# Reading a nanobody interface with a Treponema Hpt domain, mutation by mutation

The target was an Hpt domain-containing protein from Treponema sp., and the sequence used may represent just one domain of it.

Target sequence: MTISDAIQKLMPKPEETLERFSGNQEFLEMFVRKFPEDETIPAVREACQGDDWQKILAAVHTLKGTSGNFGFEALFNACSTVVTAIRAQDYDGARANIPNVLSELDTVCNILAQVE

The binder was a nanobody (VHH) of 126 residues.

Starting sequence: EVQLQASGGGLVQAGGSLRLSCAASGRTSSIYLTAWFRQAPGKEREFVTAILRKDGDTSYTDSVKGRFTISRDNAKNTVYLEMNSLKPEDTAVYYCATSLGSFSGITLQRSSFDYWGQGTQVTVSS

Here is the predicted structure of the unmutated complex.
Amino acid sequence: MTISDAIQKLMPKPEETLERFSGNQEFLEMFVRKFPEDETIPAVREACQGDDWQKILAAVHTLKGTSGNFGFEALFNACSTVVTAIRAQDYDGARANIPNVLSELDTVCNILAQVE
Amino acid sequence: EVQLQASGGGLVQAGGSLRLSCAASGRTSSIYLTAWFRQAPGKEREFVTAILRKDGDTSYTDSVKGRFTISRDNAKNTVYLEMNSLKPEDTAVYYCATSLGSFSGITLQRSSFDYWGQGTQVTVSS
């Protein structure tokens, strides 16, 4: 699929995302292509396998920021739920919602892996 | 901490060329990308171009595409802006800026840049 097709699938509000990149479509597309290669992704996967809640918070909060910048709303919302739960010391709630983060992260990465 | 020194500005006739330099010192291995911004009198500071330190990927605002070329020399910790076919509309103070941020904070907005050089004046006469 094209990068435009992937953007349409991943970003419900692509015009708002483009504004955060100063209207520079080439810059947006360049960084969207680089998203699956970012070190945040293995850091989230590794942290979420353990019980170090400060490590999980740091990793998932970083992923929340990235997903927000790109307008990956489903991934952003999943990350927000886990971050909010950890900050409220609701570790059972955080653990229950980590699979949603990993599932939405896989969805983004799988779609972007199909971009030529 | 990073310090940036922008230089190479000057007065030039329309159609002329200039080369700007942005020399970085300090913790330069932490630089993720370097960008040029410019500010014309009475206007907001605006994005011109950026280059990623690691792979050299570049981006340009539409008004300078084909006329400006950004490049880097990582061994000298210096980024260059070659400005050709200059127009009076290019008259501005040019600033270089760096982001040390990881991928997660990246945008082209001013708030994404951690360190700023002093400006260098470019004046293009008609």
């Amino acid at each position: 699929m094209t990068i435009s097709d992937a953007i349409q699938k991943l970003m419900p509000k692509p015009e708002e995302t483009l504004e955060r990149f100063s209207g520079n479509q080439e810059f947006l597309e360049m960084f969207v292509r680089k998203f699956p290669e970012d070190e945040t992704i293995p850091a989230v996967r590794e942290a979420c396998q353990g019980d170090d809640w400060q490590k999980i918070l740091a990793a998932v909060h970083t992923l929340k920021g990235t997903s927000g910048n790109f307008g990956f709303e489903a991934l952003f919302n999943a990350c927000s739920t886990v971050v909010t739960a950890i900050r409220a010391q609701d570790y059972d709630g955080a653990r229950a919602n980590i699979p949603n983060v990993l599932s939405e992260l896989d969805t983004v990465c799988n779609i972007l892996a199909q971009v030529e | 901490e990073v310090q940036l020194q922008a230089s190479g500005g000057g007065l030039v006739q329309a159609g002329g060329s200039l080369r700007l330099s942005c020399a970085a010192s300090g913790r330069t291995s932490s630089i993720y990308l370097t960008a040029w911004f410019r500010q014309a009198p009475g206007k907001e500071r605006e994005f011109v171009t950026a280059i990623l330190r690691k792979d050299g990927d570049t981006s340009y605002t539409d008004s300078v595409k084909g006329r400006f070329t950004i490049s880097r020399d990582n061994a000298k910790n210096t980024v260059y802006l070659e400005m050709n076919s200059l127009k009076p509309e290019d008259t501005a103070v040019y600033y270089c800026a760096t982001s040390l941020g990881s991928f997660s904070g990246i945008t082209l907005q001013r708030s994404s840049f951690d360190y700023w050089g002093q400006g260098t004046q470019v004046t293009v006469s008609s």

The site was mostly helical. There the target presented a hydrophobic surface made of Phe21, Phe27, Met30, Phe31, Phe35 and Phe70, alongside charged and polar residues such as Arg20, Glu26, Lys34, Asp38, Thr66 and Asn69. Numbering runs sequentially along each chain, without an antibody scheme.

All structures and effects described here came from computation, not from experiment. Each candidate carried several nanobody mutations and was compared with the template, the best design up to that point.

## Phenylalanine in place of Tyr32, proline in place of Ser104, phenylalanine in place of Leu108

Tyr32, in CDR1, rested against target Phe31. In CDR3, Ser104 touched target Thr66 and made a backbone hydrogen bond to Asn69, while Leu108 lay against target Phe21, Asn24 and Phe27.

The predicted effect was negative, and no reliable binding geometry emerged. Proline restricts the backbone and lacks an amide hydrogen, which may have disturbed the loop, though either other mutation could have been responsible.

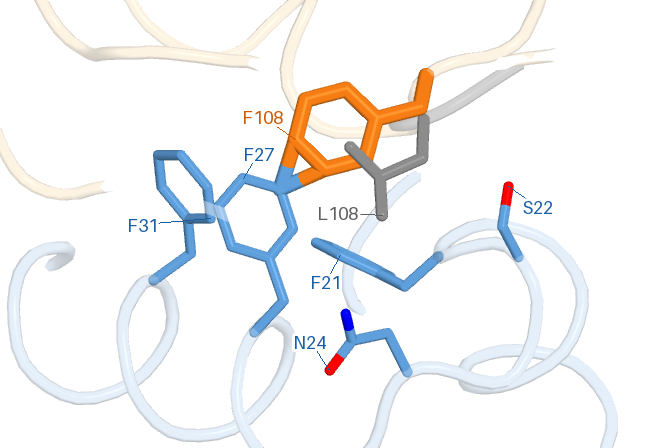
Phenylalanine in place of Leu108 near target Phe21, Asn24 and Phe27, with the old side chain gray, the new one orange and target residues blue. Here and below, any dashes link polar atoms that lie close in one sampled model; some don't hold up in repeat predictions, and the text doesn't count them.

## Alanine in place of Ser99, threonine in place of Leu100, phenylalanine in place of Ser102, glycine in place of Thr107

Of these CDR3 residues, only Thr107 consistently touched the target, at Arg20.

Predicted binding was essentially unchanged, so the template stayed. Phe102 reached target Phe31, Lys34, Phe35, Asp38, Thr66 and Phe70, but the nanobody's Phe103 had already covered those. Phe103 lost its contact with target Lys34, Ser104 lost its hydrogen bond, and Gly107 only grazed the surface. The new ring probably redistributed packing more than it added any.

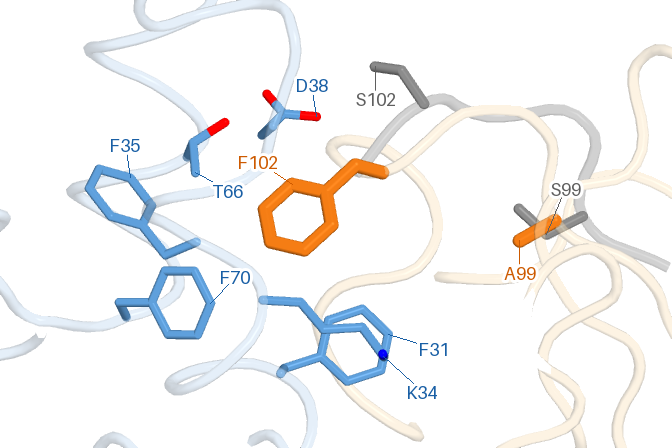
Phenylalanine in place of Ser102 and alanine in place of Ser99, with target Phe31, Phe35 and Phe70.

## Phenylalanine in place of Tyr32, asparagine in place of Asp55, leucine in place of Ile106, lysine in place of Thr107

Tyr32 touched target Phe31, and Asp55 in CDR2 formed a salt bridge with target Lys34. Ile106 sat against target Phe27 and Phe31, and Thr107 against target Arg20.

This combination was predicted to destabilize the complex severely, leaving its arrangement uncertain. Removing one charge pair while placing lysine near an arginine may have been costly.

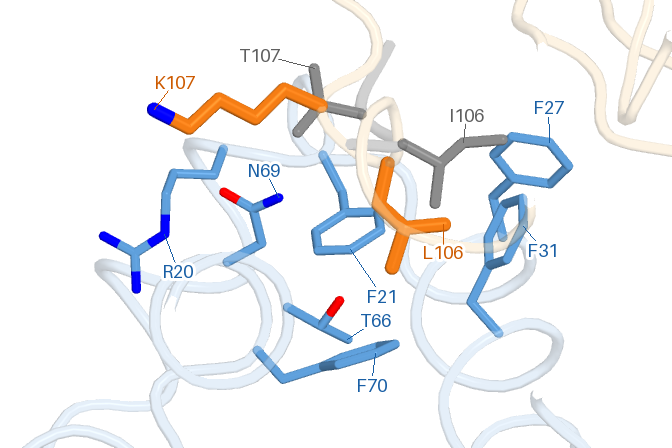
Leucine in place of Ile106 and lysine in place of Thr107, with target Arg20, Phe27 and Phe31.

## Isoleucine in place of Thr58, isoleucine in place of Thr107, tryptophan in place of Leu108

Thr58 in CDR2 only brushed target Met30. Thr107 met target Arg20, and Leu108 met target Phe21, Asn24 and Phe27.

The candidate was predicted to weaken binding and could not be positioned with confidence. Tryptophan may have been too bulky for the space leucine filled.

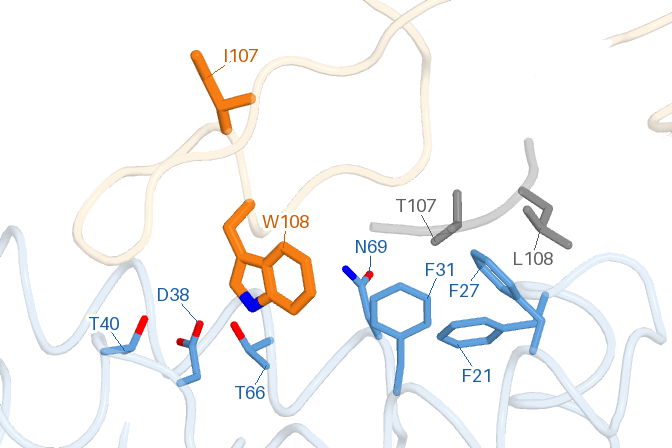
Tryptophan in place of Leu108 and isoleucine in place of Thr107, overlaid on the template's pose with target Phe21 and Phe27.

## Asparagine in place of Phe103, threonine in place of Ile106

Phe103 spanned target Phe31, Lys34, Phe35, Asp38, Thr66 and Phe70, while Ile106 contacted target Phe27 and Phe31.

The predicted effect was roughly neutral, and the template was kept. Asn103 hydrogen-bonded to target Thr66, and Thr106 made only glancing contact. Ser102 gained a hydrogen bond to target Glu39, and Ser104 traded its bond to target Asn69 for one to Asp38. These polar contacts apparently offset the lost packing.

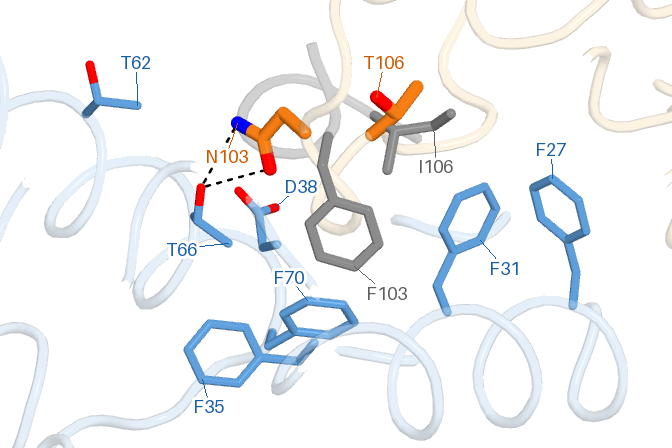
Asparagine in place of Phe103 and threonine in place of Ile106, with target Phe31, Asp38 and Thr66.

## Phenylalanine in place of Tyr32, glycine in place of Asp55

Tyr32 leaned on target Phe31, and Asp55 paired with target Lys34.

Together the mutations were predicted to diminish binding, and they yielded no dependable model of the complex. Losing the tyrosine hydroxyl, the salt bridge or both could account for this.

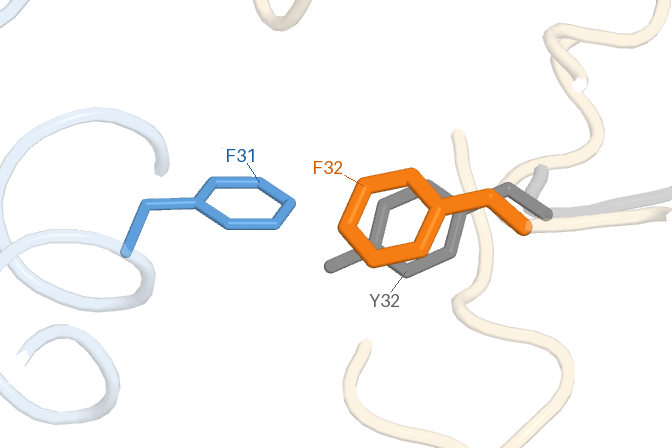
Phenylalanine in place of Tyr32, beside target Phe31.

## Methionine in place of Ser59, glutamine in place of Ser104, aspartate in place of Thr107, threonine in place of Leu108

Ser59 in CDR2 hydrogen-bonded to target Asn24 and touched Phe27. Ser104 engaged target Thr66 and Asn69, Thr107 target Arg20, and Leu108 target Phe21, Asn24 and Phe27.

The effect was predicted to be negative, with the binding mode unresolved. Aspartate could in principle pair with target Arg20, but any benefit may have been outweighed by losing leucine's packing or the hydroxyl of Ser59.

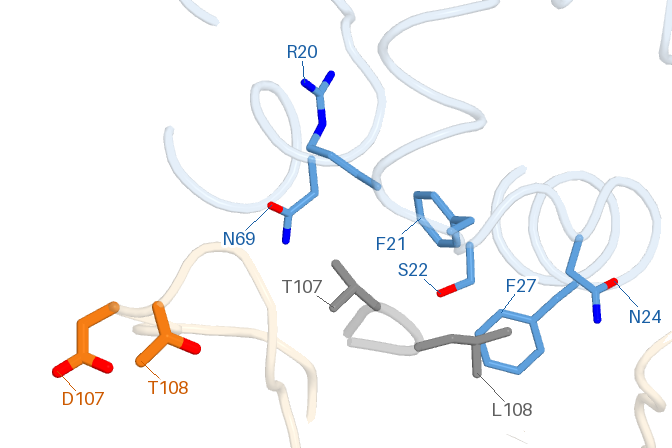
Threonine in place of Leu108 and aspartate in place of Thr107, overlaid on the template's pose with target Arg20, Phe21 and Phe27.

## Histidine in place of Tyr32, aspartate in place of Phe103, leucine in place of Gly105, alanine in place of Thr107

Tyr32 and Phe103 both touched target Phe31, with Phe103 also reaching Asp38 and the surrounding residues. Gly105 skimmed target Asn69, and Thr107 met target Arg20.

These mutations were predicted to weaken binding sharply, and no trustworthy pose was found. Unlike neutral asparagine, aspartate at 103 would bring a negative charge toward phenylalanines and target Asp38, one plausible penalty.

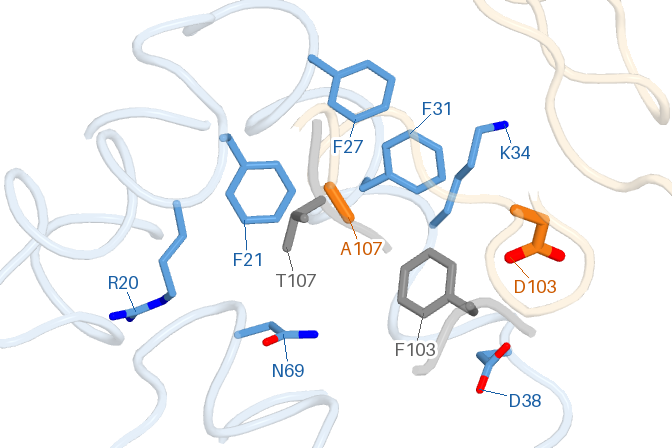
Aspartate in place of Phe103 and alanine in place of Thr107, overlaid on the template's pose with target Arg20, Phe31 and Asp38.

## Valine in place of Phe103, tyrosine in place of Thr107

Phe103 covered the patch around target Phe31, Phe35 and Phe70, and Thr107 lay against target Arg20.

The predicted effect was strongly negative, and the nanobody's placement was uncertain. Valine might offer neither phenylalanine's reach nor asparagine's hydrogen bonding, or tyrosine might have crowded the arginine.

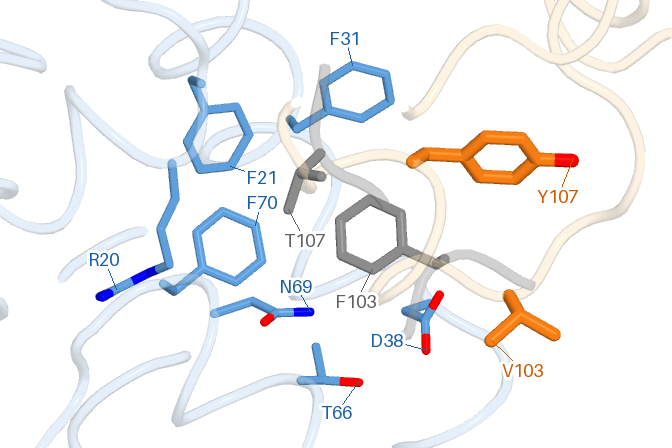
Valine in place of Phe103 and tyrosine in place of Thr107, with target Arg20, Phe31 and Phe70.

## Serine in place of Thr58, leucine in place of Phe103

Thr58 brushed target Met30, while Phe103 contacted target Phe31, Lys34, Phe35, Asp38, Thr66 and Phe70.

This pair was predicted to strengthen binding and became the template. Leu103 retained target Phe31, Phe35, Asp38 and Phe70, and Ser58 stayed peripheral. Ser59 gained a hydrogen bond to target Glu26, and Ile106 a backbone one to target Asn69. Leucine may have preserved hydrophobic packing while letting the loop settle better, although Ser58 could also have contributed.

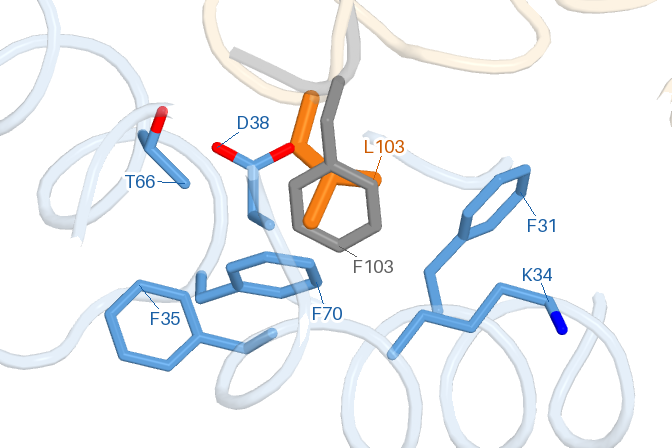
Leucine in place of Phe103, among target Phe31, Phe35, Asp38 and Phe70.

## Methionine in place of Ala50, asparagine in place of Asp55, arginine in place of Ser58, leucine in place of Gly105

Ala50 in CDR2 touched target Phe27, and Asp55 paired with target Lys34. Ser58 lightly met target Phe27 and Met30, as Gly105 did target Asn69.

The set was predicted to destabilize the complex. Met50 still touched target Phe27, Arg58 remained marginal, and Leu105 found no lasting partner. Asn55 only grazed target Lys34, and Leu108 lost a backbone hydrogen bond to target Arg20. The larger side chains seemingly did little to repay those polar losses.

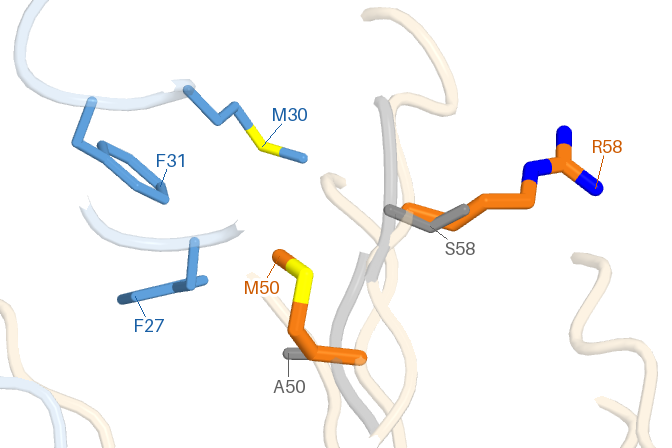
Methionine in place of Ala50 and arginine in place of Ser58, with target Phe27, Met30 and Phe31.

## Phenylalanine in place of Leu52, glycine in place of Ser59, tyrosine in place of Leu103

Leu52 in CDR2 contacted target Phe27, Met30, Phe31 and Lys34. Ser59 hydrogen-bonded to target Asn24 and Glu26, and Leu103 lay against target Phe31, Phe35, Asp38 and Phe70.

No appreciable change in binding was predicted, and the template stood. Phe52 had the same partners as leucine. Tyr103 gained backbone hydrogen bonds to target Asp38 and Thr66 but left Phe31 and Phe70, while positions 59 and 106 lost their hydrogen bonds. Gains and losses probably cancelled.

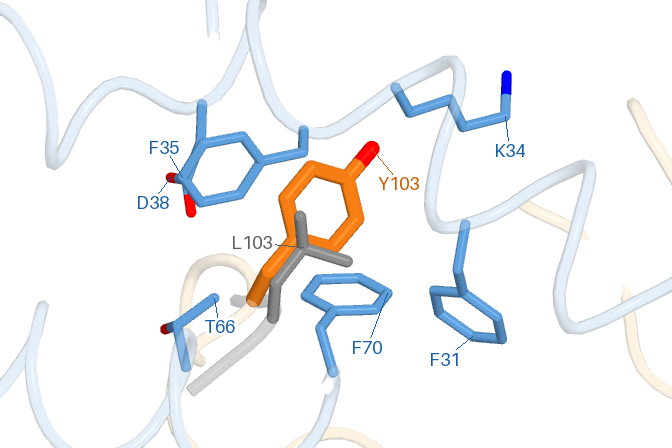
Tyrosine in place of Leu103, with target Lys34, Phe35, Asp38 and Thr66.

## Valine in place of Leu52, valine in place of Ile106, serine in place of Thr107

Leu52 touched target Phe27, Met30, Phe31 and Lys34. Ile106 met target Phe31 and bonded through its backbone to Asn69, and Thr107 rested on target Arg20.

The trio was predicted to boost binding, making this the new template. Val52 kept only target Phe31, whereas Val106 added target Phe21 to its earlier contacts. Ser107 hydrogen-bonded to the backbone of target Arg20, although Ser59 lost its bond to target Asn24. Trimming these side chains may have allowed a closer fit.

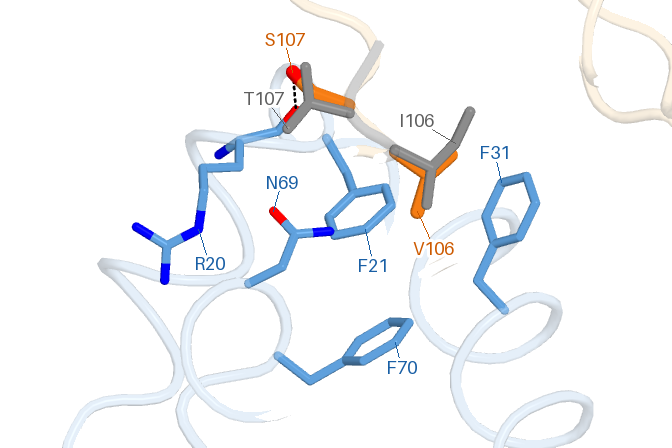
Valine in place of Ile106 and serine in place of Thr107, with target Arg20, Phe21, Phe31 and Asn69.

## Tryptophan in place of Leu103, serine in place of Gly105, tyrosine in place of Ser107, asparagine in place of Leu108

Leu103 occupied the patch around target Phe31 and Phe70, and Gly105 skimmed target Asn69. Ser107 and Leu108 both bonded to the backbone of target Arg20, with Leu108 also covering target Phe21 and Phe27.

Binding was predicted to weaken greatly, and no convincing pose remained. Two large rings may have crowded the interface while asparagine removed hydrophobic packing.

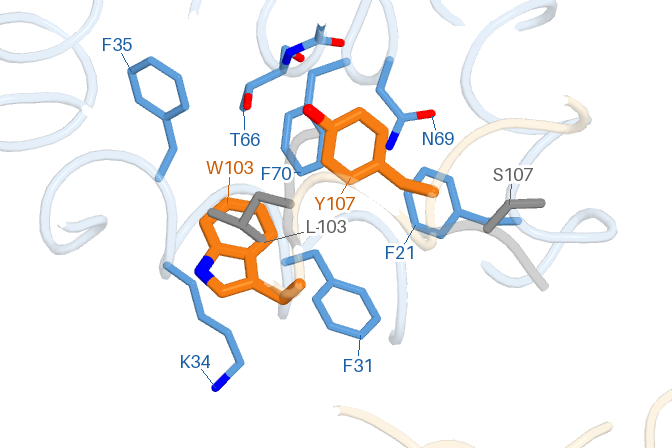
Tryptophan in place of Leu103 and tyrosine in place of Ser107, overlaid on the template's pose with target Phe21, Phe31 and Phe70.

## Glutamate in place of Leu103, tyrosine in place of Val106, lysine in place of Leu108

Between them, these hydrophobic residues covered target Phe21, Phe27, Phe31, Phe35 and Phe70.

The mutations were predicted to destabilize the complex heavily, and its geometry was left in doubt. Burying charges against aromatic rings means stripping away their water, which probably counted against Glu103 and Lys108. Tyr106 may also have been too large.

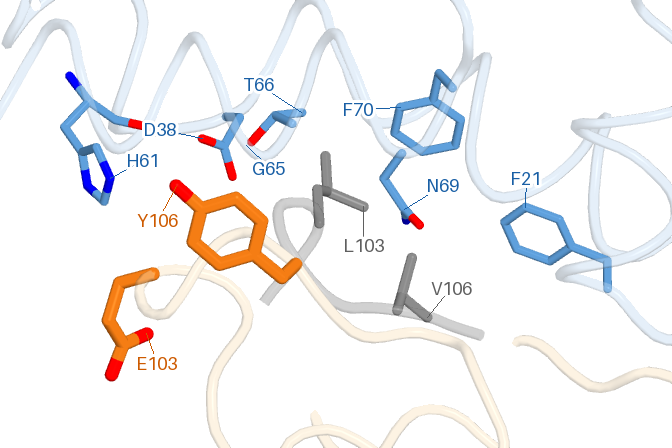
Tyrosine in place of Val106 and glutamate in place of Leu103, overlaid on the template's pose with target Phe21, Asp38 and Phe70.

## Isoleucine in place of Leu33, arginine in place of Lys54, threonine in place of Gly101, glutamate in place of Ser104

Leu33 in CDR1 touched target Phe31, whereas Lys54 in CDR2 and Gly101 in CDR3 had no regular partners. Ser104 lay against target Gly65 and Thr66, with a backbone hydrogen bond to the latter.

The predicted effect was positive, and the candidate took over as the template. Ile33 and Glu104 kept the same packing partners, the hydrogen bond disappeared, and Arg54 and Thr101 made no lasting contact. The contacts did not explain the gain.

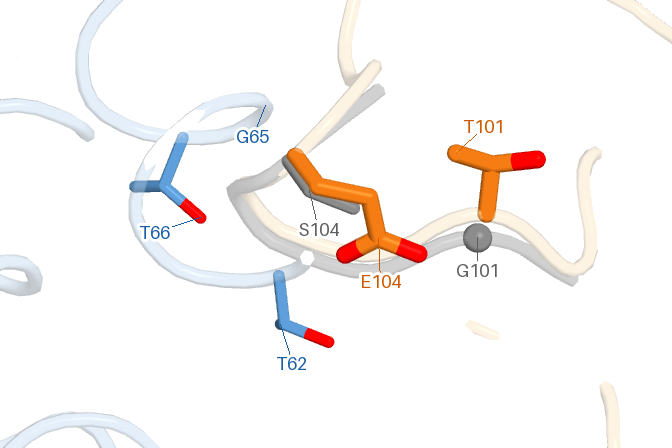
Glutamate in place of Ser104 and threonine in place of Gly101, with target Thr62, Gly65 and Thr66.

## Phenylalanine in place of Tyr32, isoleucine in place of Val106

Tyr32 touched target Phe31. Val106 contacted target Phe21 and Phe31 and made a backbone hydrogen bond to Asn69.

The pair was predicted to diminish binding drastically. Both new residues kept those contacts, but Ser107 lost its hydrogen bond to target Arg20, which hardly explained so large a drop. Earlier templates had carried Ile106, whereas every candidate with Phe32 fared poorly, so suspicion fell on the missing hydroxyl without proof.

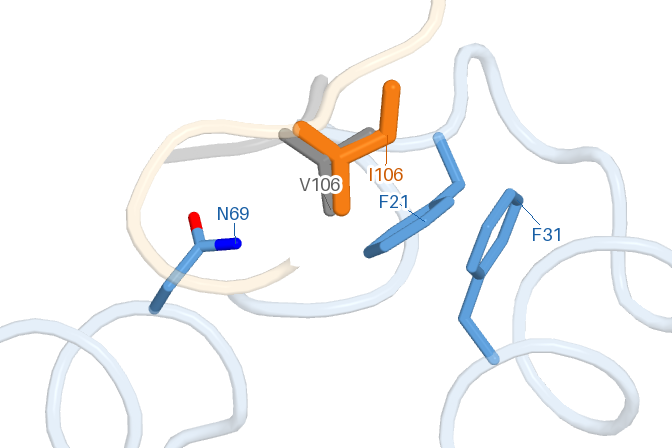
Isoleucine in place of Val106, with target Phe21, Phe31 and Asn69.

## Tryptophan in place of Tyr32, glycine in place of Ser58, threonine in place of Glu104, valine in place of Ser107

Tyr32 met target Phe31, Ser58 brushed target Phe27 and Met30, and Glu104 lay against target Gly65 and Thr66. Ser107 bonded to the backbone of target Arg20.

A large negative effect was predicted, with no reliable pose. Valine has no hydroxyl to make serine's bond, and tryptophan may not have fitted at 32.

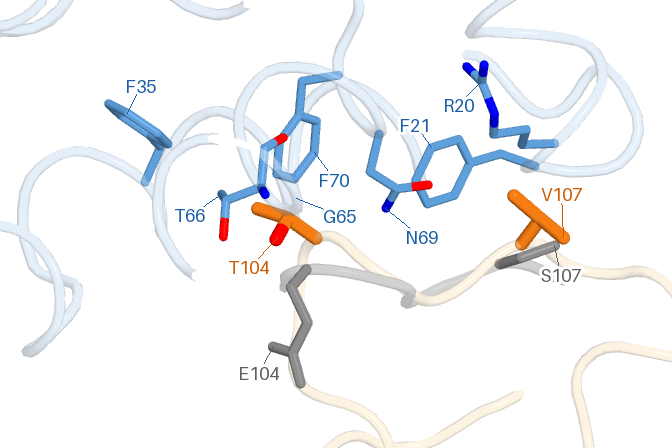
Threonine in place of Glu104 and valine in place of Ser107, overlaid on the template's pose with target Arg20, Gly65 and Thr66.

## The final design

The best design combined the mutations carried forward: Ser58 and Leu103, then Val52, Val106 and Ser107, then Ile33, Arg54, Thr101 and Glu104. It was predicted to bind far more strongly than the starting nanobody, with moderate confidence in the modelled interface.

Final sequence: EVQLQASGGGLVQAGGSLRLSCAASGRTSSIYITAWFRQAPGKEREFVTAIVRRDGDSSYTDSVKGRFTISRDNAKNTVYLEMNSLKPEDTAVYYCATSLTSLEGVSLQRSSFDYWGQGTQVTVSS

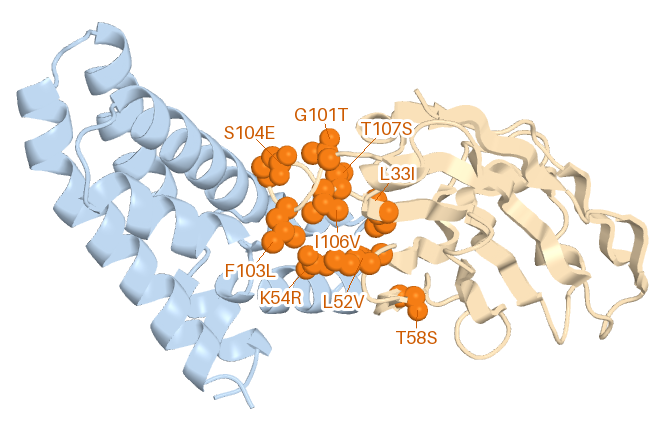
The whole final complex, with the target pale blue, the nanobody pale orange and side chains that differ from the start as orange spheres.

## What this target wants from a binder

The predictions favored modestly sized aliphatic side chains against the target's phenylalanines. In the nanobody, that meant leucine at 103 against target Phe31 and Phe70, valine at 106 against Phe21 and Phe31, and leucine at 108 against Phe21 and Phe27. Tyr32, Ile33 and Val52 also gathered around target Phe31. Position 103 had some latitude, since asparagine and tyrosine appeared in neutral candidates that gained other hydrogen bonds.

Around this core, the predictions favored polar partners: Asp55 and Asp57 for target Lys34, Ser59 and framework Lys65 for target Glu26, and Ser107 for the backbone of target Arg20. The CDR3 backbone added hydrogen bonds to target Arg20, Ser22 and Asn69.

No mutation was tested alone, so the cautions apply to combinations. The predictions went against every candidate that replaced Tyr32, Asp55, Gly105 or Leu108, put an acidic residue or tryptophan at 103, or placed a bulky side chain at 107. They favored a snug hydrophobic fit that left the surrounding salt bridges and hydrogen bonds in place.